The target was a resolvase/invertase-type recombinase catalytic domain-containing protein from Actinomycetota.

Target sequence, possibly a single domain: MQLRGLAFRAQRRSHRHRQATRKETTVWRVAIYAREAPGRAGQARLDRQVASLAAQVARQPGWCHVATYADQGAGAVRPGLSRMLADARSYFDLVVADGYGRLSPDHRELQALLAQLGGTGVQVVVLRPAAGRRFARLVANLALADLVGAAAR

Starting minibinder sequence: MSRRALESSRGYRKFMLQNRLDYLIEIAFSVLREFRRTKDPEERRRLARELRRTIRQIARVIRALRELA

Every structure and binding outcome described here was predicted by computation rather than measured.

## Variant 1: Q18, I25 and I62

The first variant combined Q18->E and I25->L in the binder's first helix with I62->R in its second. The starting design could not be placed reliably on the target, so the old residues had no assignable contacts. The combination was predicted to be beneficial, and it became the incumbent.

A defined pose emerged, with L25 against target A136 and V139, E18 against target R4, and R62 grazing target A136. Leucine plausibly suited that small nonpolar patch, but its effect could not be separated from those of the other substitutions.

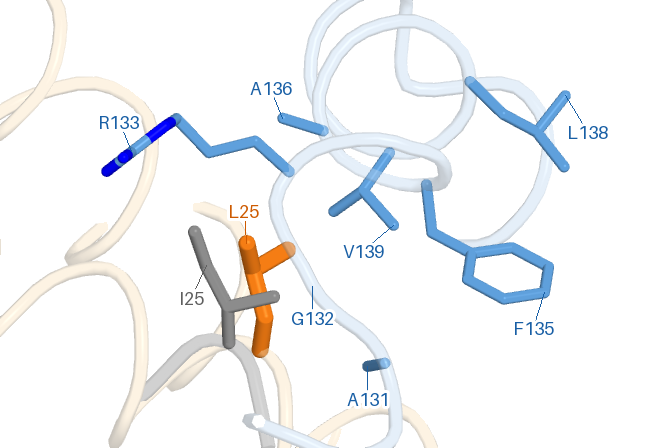
I25->L near target A136 and V139, with the old side chain in gray, the new one in orange and target residues in blue. Here and below, any dashes link polar atoms that lie close in one sampled model; some don't hold up in repeat predictions, and the text doesn't count them.

## Variant 2: E26 and L32

E26->W replaced a glutamate that lay against target Y100, and L32->T replaced a leucine with no regular partner. Computed binding went down, and the incumbent was kept.

The binder no longer had a reliable pose, leaving no new contacts to inspect. The bulky indole may have fitted poorly beside target Y100, or the β-branched threonine may have unsettled the first helix.

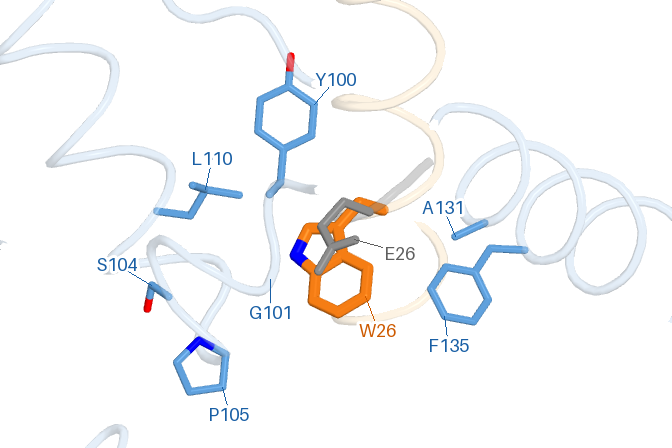
E26->W, shown with target Y100, G101 and L110.

## Variant 3: D22

D22->E added one methylene to a first-helix aspartate that touched target R4 and P129 and formed salt bridges with target R4 and R133. The modelled interaction became much stronger, making this variant the incumbent.

The binder shifted, and E22 settled against target Y100, P129, A130 and A131. It hydrogen-bonded to the backbone of the two alanines and engaged target R134 through both a salt bridge and its own backbone. The extra reach probably let one carboxylate satisfy backbone amides and a positive charge together. Elsewhere, binder F15 met target L127 and binder N19 hydrogen-bonded to target Y100 and the V126 backbone, while contacts with target W28 and D93 disappeared.

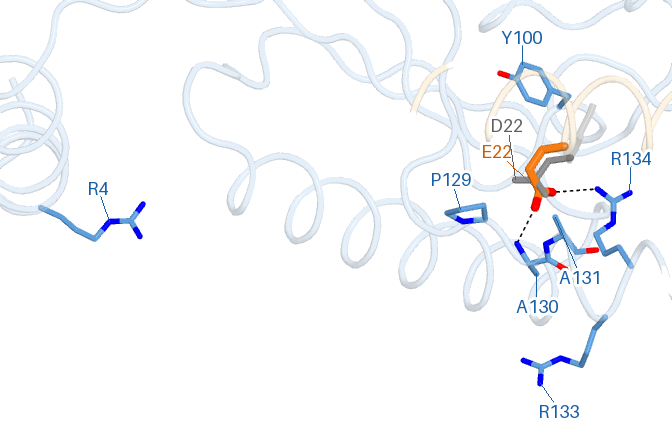
D22->E among target R4, Y100, P129, A130, A131, R133 and R134.

## Variant 4: V31 and E34

V31->I enlarged a side chain resting on target H107. E34->N removed a charge that paired with target R108 but also lay near the like-charged target D106. The pair was expected to help and was carried forward.

I31 kept the histidine contact, and N34 added a hydrogen bond to the same residue. Binder E50 now engaged target H107 and R108, and binder L51 moved from target L142 to V148, although binder S30 and L32 each lost a contact. A neutral amide may have suited this patch of mixed charge by avoiding repulsion from the aspartate, but neither substitution was tried alone.

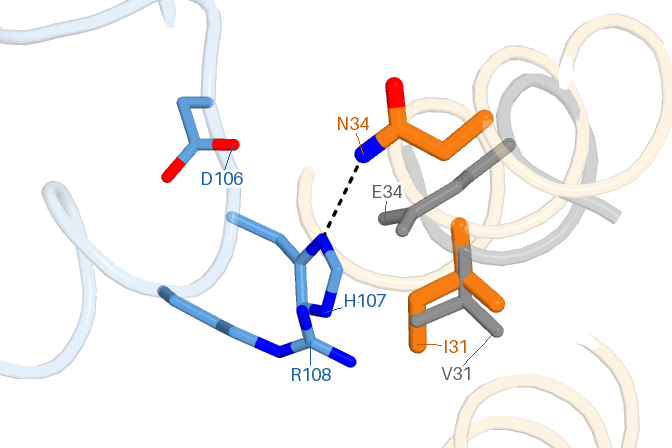
E34->N and V31->I beside target D106, H107 and R108.

## Variant 5: Y23 and E43

Y23->W enlarged a ring lying on target Y100, L110 and L114, while E43->A removed a second-helix salt bridge to target R108. The result was predicted to be neutral, so the incumbent stayed.

In a shifted pose, W23 retained target Y100 and L114, and A43 had no lasting partner. Binder F15 and N19 exchanged some contacts, including that with target L127, for others at target Q123 and V124. These gains and losses may have roughly cancelled.

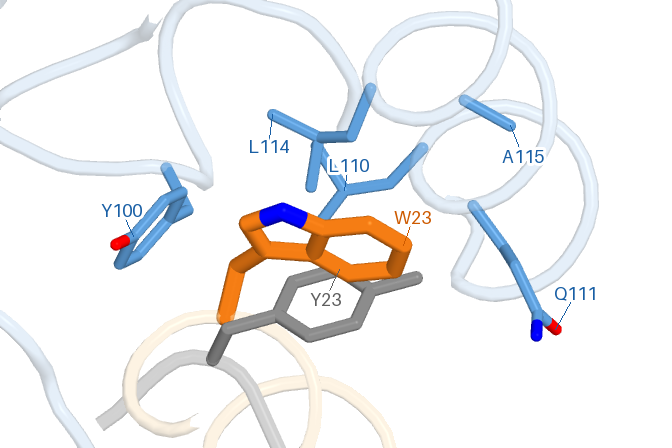
Y23->W with target Y100, L110 and L114.

## Variant 6: L25 and F35

L25->I altered a leucine nestled among target A131, R134, F135 and L138, and F35->Y added a hydroxyl to a ring touching target L147 and A151. Computed binding hardly moved, and neither substitution was kept.

I25 lost only the leucine contact, Y35 had no consistent partner, and binder L51 switched from target V148 to L142. The lost contacts appeared to be dispensable.

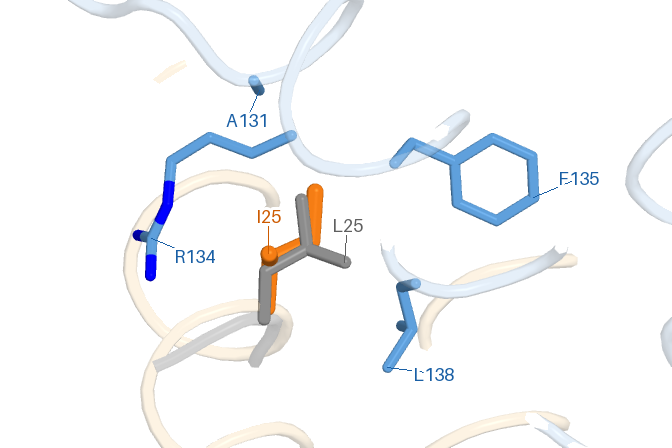
L25->I among target A131, R134, F135 and L138.

## Variant 7: F35 and A69

F35->Y, at the ring facing target L147 and A151, was next paired with A69->S at the binder's unengaged C terminus. By the score, this variant was level with the incumbent, which remained in place.

Neither new residue held a contact with the target. This again suggested that the packing of binder F35 contributed little.

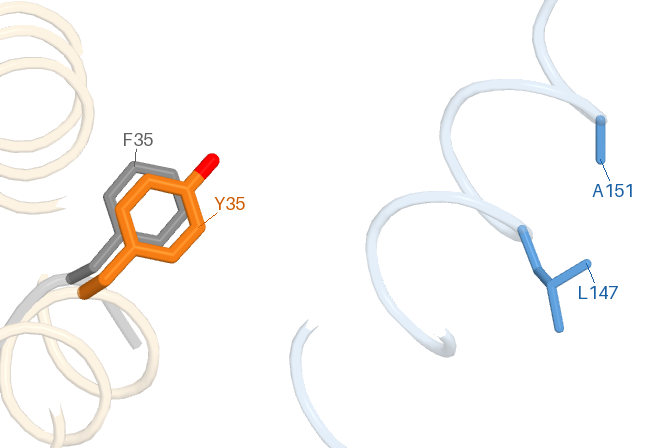
F35->Y near target L147 and A151.

## Variant 8: A28

A28->Q put a longer, polar side chain where a first-helix methyl group had touched target L138. It was predicted to be deleterious and was discarded.

Q28 found no stable partner. The disturbance also spread along the helix: binder F15 left target L127, binder L21 left target A131, and binder E22 lost its hydrogen bond to the target A130 backbone. A small residue here probably allowed the helix to lie close to the nonpolar surface.

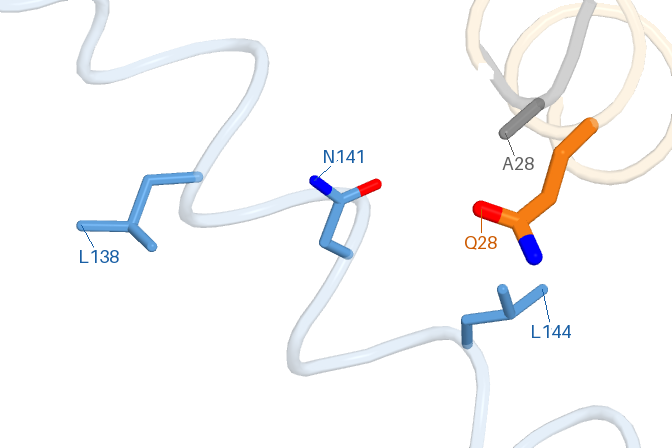
A28->Q with target L138, N141 and L144.

## Variant 9: E43 and R52

In the second helix, E43->I replaced a salt-bridge partner of target R108, and R52->S shortened an arginine hydrogen-bonded to the backbone of target V148. The modelled interaction weakened, leaving the incumbent unchanged.

Both new residues lacked steady contacts, and binder L51 moved from target V148 to L142. Because losing the E43 salt bridge had been tolerated in variant 5, suspicion fell on serine's inability to reach the target backbone. An effect of the isoleucine could not be excluded.

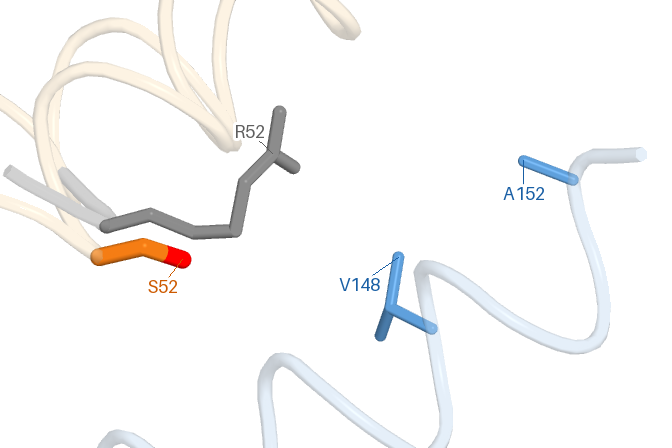
R52->S near target V148 and A152.

## Variant 10: L6

L6->F introduced an aromatic ring near the binder's N terminus, where leucine had made no persistent target contact. It was expected neither to help nor to hurt, and was not adopted.

F6 did reach target W28. That contact lay outside the main interface and perhaps buried too little surface to matter.

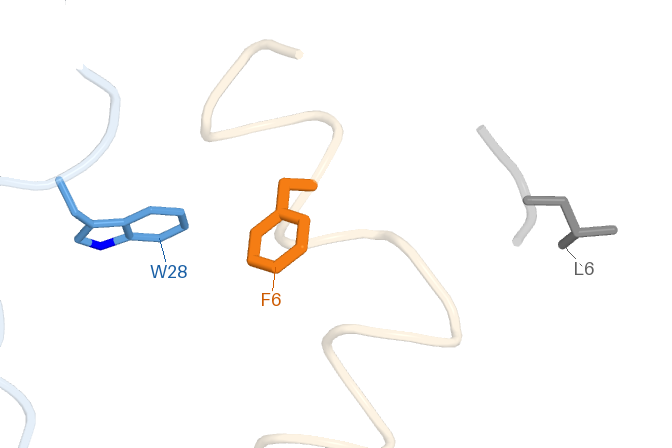
L6->F beside target W28, with the old binder superimposed on the new pose.

## Variant 11: R4, Y12 and E26

R4->G and Y12->R changed two binder residues without regular partners. With them came E26->T, at a glutamate that touched target Y100, G101 and L110 and formed a salt bridge with target R134. Computed binding stayed about the same, and the incumbent stood.

G4 and R12 remained unengaged, while T26 kept target Y100 and hydrogen-bonded to target R134. A neutral polar group apparently sufficed, perhaps because binder E22 already offered that arginine a countercharge. The loss of the binder N34 bond to target H107 and the binder L51 contact with target V148 was also tolerated.

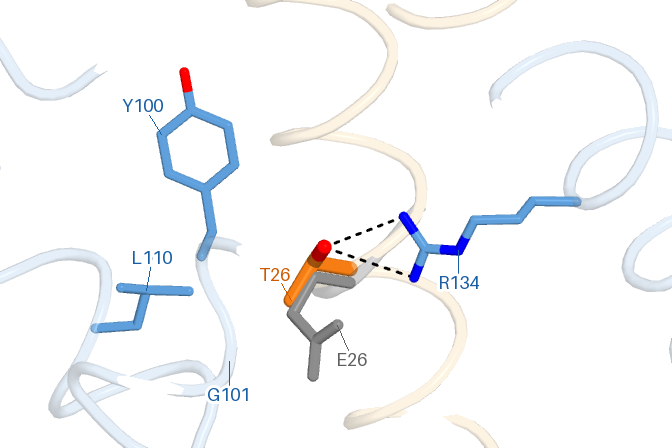
E26->T among target Y100, G101, L110 and R134.

## Variant 12: L25

On its own, L25->I moved the branch point of the side chain facing target A131, R134, F135 and L138. The prediction was neutral, and leucine was retained.

As in variant 6, I25 gave up target L138 while binder L51 picked up target L142. In this pose the patch seemed to accept either aliphatic isomer.

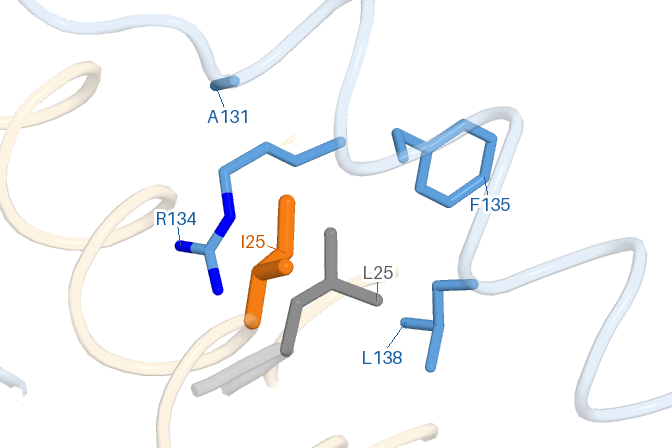
L25->I, shown with target A131, R134, F135 and L138.

## Variant 13: R4, L6 and A59

R4->G, L6->F and A59->F all altered binder positions that had no lasting contact with the target. The modelled interaction was essentially unchanged, and none was carried forward.

F6 again met target W28, and F59 in the second helix reached target F135, while binder L51 lost target V148. Additional aromatic contacts thus brought no net predicted benefit, possibly because they were peripheral.

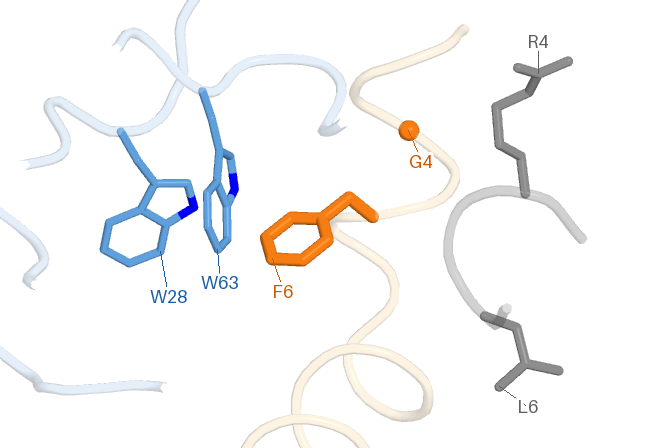
L6->F and R4->G with target W28 and W63, the old binder overlaid on the new pose.

## Variant 14: E22, E26 and I27

E22->S shortened the glutamate bonded to the backbone of target A130 and A131, and E26->Y replaced the other glutamate paired with target R134. I27->N placed an amide where isoleucine had touched target H107, L110 and Q111. The variant was far inferior by the score and was dropped.

The pose shifted, with S22 hydrogen-bonding to target Y100, Y26 lying on target Y100 and L110, and N27 retaining only target Q111. Binder F15 and N19 also lost contacts. Removing the backbone bonds and both salt bridges was a likely cause, consistent with variant 3, although any of the three substitutions could have contributed.

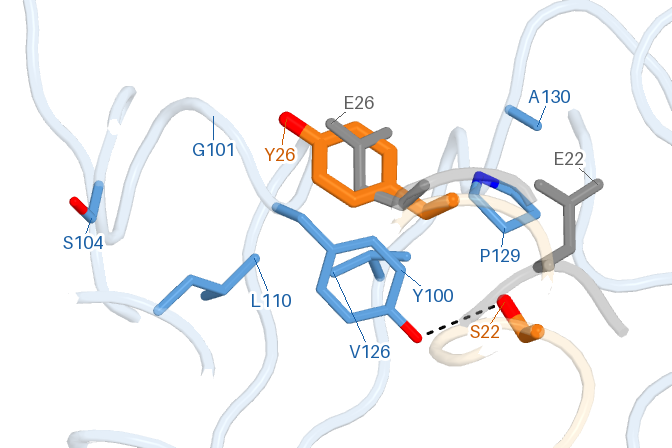
E22->S and E26->Y near target Y100, L110, P129 and A130.

## Variant 15: E26

E26->T was tried alone at the glutamate contacting target Y100, G101, L110 and R134. It was predicted to be neutral, so the incumbent kept E26.

Threonine again touched target Y100 and hydrogen-bonded to target R134, while binder E22 moved its packing from target A130 and A131 toward that arginine. This supported the inference that position 26 did not need a charge.

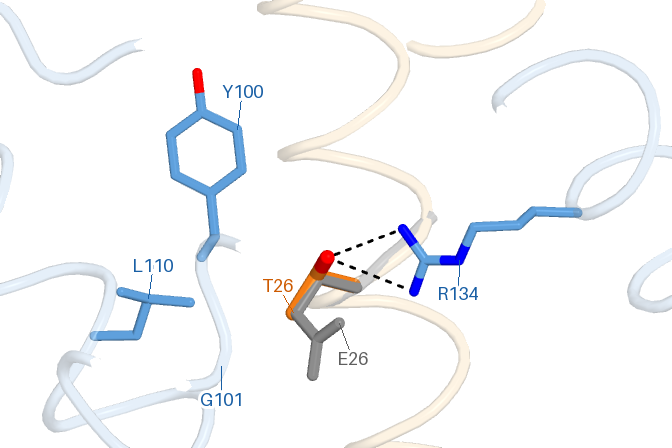
E26->T beside target Y100, G101, L110 and R134.

## Variant 16: F15

F15->Y added a hydroxyl to the first-helix ring resting on target V125 and L127. Computed binding fell sharply, and phenylalanine was kept.

Y15 held only target V125, and binder N34 and L51 lost their respective interactions with target H107 and V148. Each of these losses had also occurred in a neutral variant, so the contacts did not explain the size of the effect. One possibility was the cost of stripping water from a hydroxyl against a nonpolar surface.

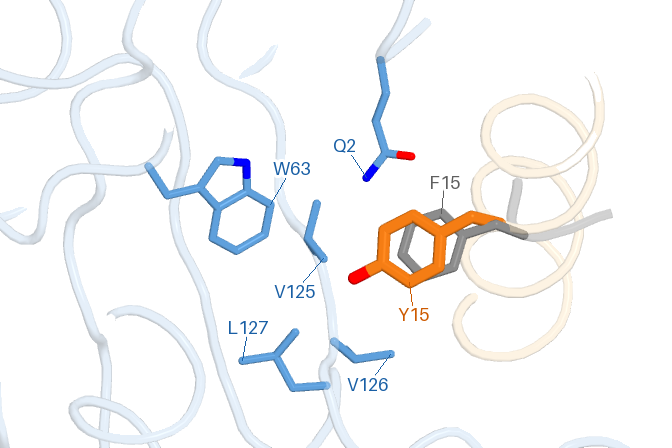
F15->Y with target W63, V125 and L127.

## Variant 17: F29, F35 and R46

F29->D replaced a ring spread over target R134, R137 and L138, and F35->Y altered the one on target L147 and A151. R46->Q removed a positive charge close to target R108. Together they left the modelled interaction about as strong as before, and the incumbent was retained.

D29 formed a salt bridge with target R134, Y35 touched target V148, and Q46 only brushed target R108. Improved electrostatics may have offset the lost aromatic packing.

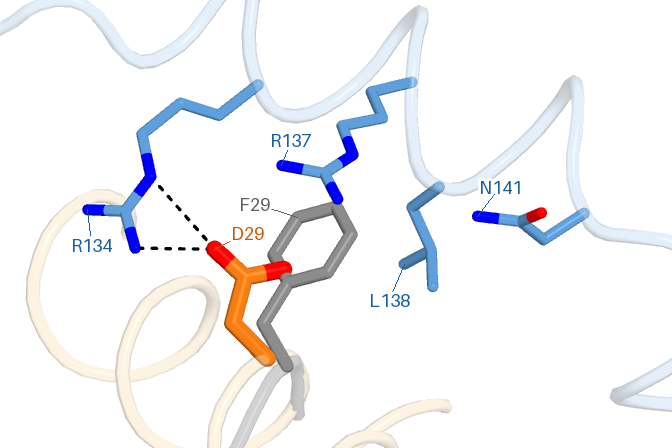
F29->D among target R134, R137, L138 and N141.

## Variant 18: E50 and I58

E50->Q neutralized a second-helix glutamate that hydrogen-bonded to target H107 and paired with target R108. I58->V trimmed a side chain touching target F135. The pair was expected to hurt considerably and was rejected.

V58 still reached the phenylalanine, whereas Q50 lost both polar interactions and merely skimmed the histidine. The missing carboxylate was therefore the likelier cause, though no variant isolated it.

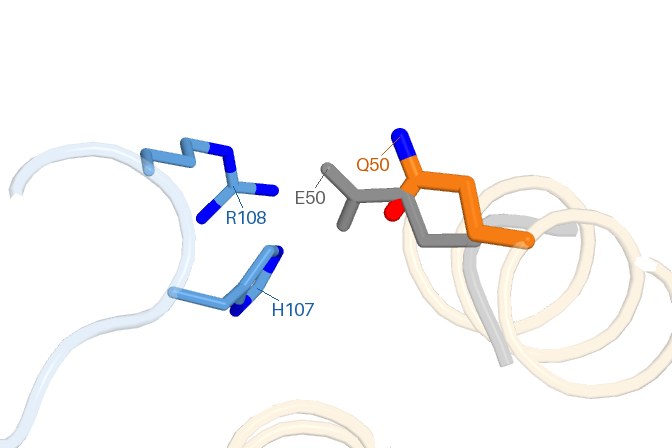
E50->Q beside target H107 and R108.

## Variant 19: A28 and F29

A28->D placed a charge at the alanine touching target L138, and F29->L reduced the side chain covering target R134, R137 and L138. These substitutions were predicted to be strongly deleterious, and the incumbent stayed.

In a shifted pose, D28 hydrogen-bonded to target N141 and L29 touched only target R137. As in variant 8, binder L21 lost target A131 and binder E22 lost its bond to the target A130 backbone. The repetition suggested that a larger polar residue at position 28 displaced the helix, although the leucine may have shared responsibility.

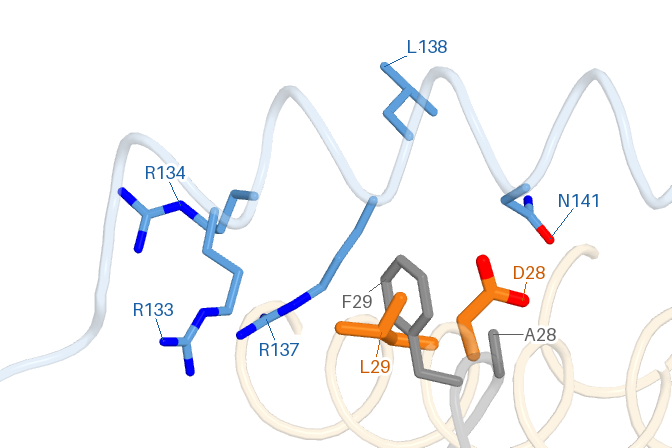
F29->L and A28->D with target R134, R137, L138 and N141.

## The final design and what the predictions favored

The best design was variant 4, which carried Q18->E, D22->E, I25->L, V31->I, E34->N and I62->R. It was far superior to the start by the score, and its interface was predicted with confidence.

Final sequence: MSRRALESSRGYRKFMLENRLEYLLEIAFSILRNFRRTKDPEERRRLARELRRTIRQIARVRRALRELA

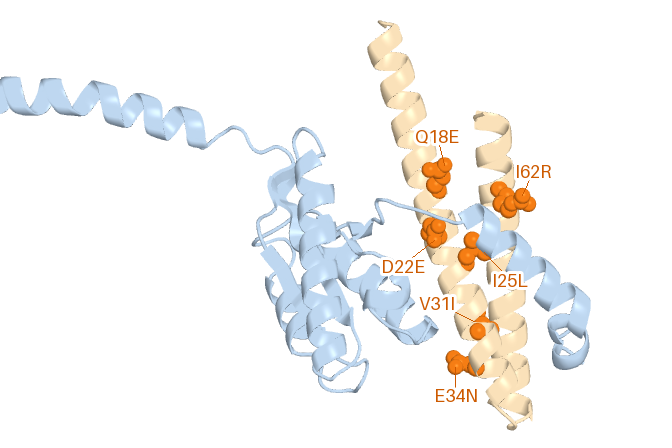
The whole final complex, with the target in pale blue, the binder in pale orange and side chains that differ from the start as orange spheres.

The clearest preferences came from single substitutions in the binder's first helix. The predictions favored glutamate at position 22, long enough to reach both the backbone of target A130 and A131 and the charge of target R134. They also favored phenylalanine over tyrosine at position 15, against target V125 and L127, and a small alanine at position 28, against target L138.

Combined substitutions pointed less firmly to a carboxylate at binder position 50 for target H107 and R108, isoleucine and asparagine at 31 and 34 beside that histidine, and arginine at 52 for the target V148 backbone. Other binder positions were more permissive: 25 accepted leucine or isoleucine, 26 glutamate or threonine, and 35 phenylalanine or tyrosine.

Extra aromatic contacts from binder positions 6 and 59 offered no predicted gain. The predictions argued for avoiding a shorter side chain at 22, a ring hydroxyl at 15, larger polar residues at 28 and, more tentatively, a bulky aromatic at 26 or loss of the charge at 50.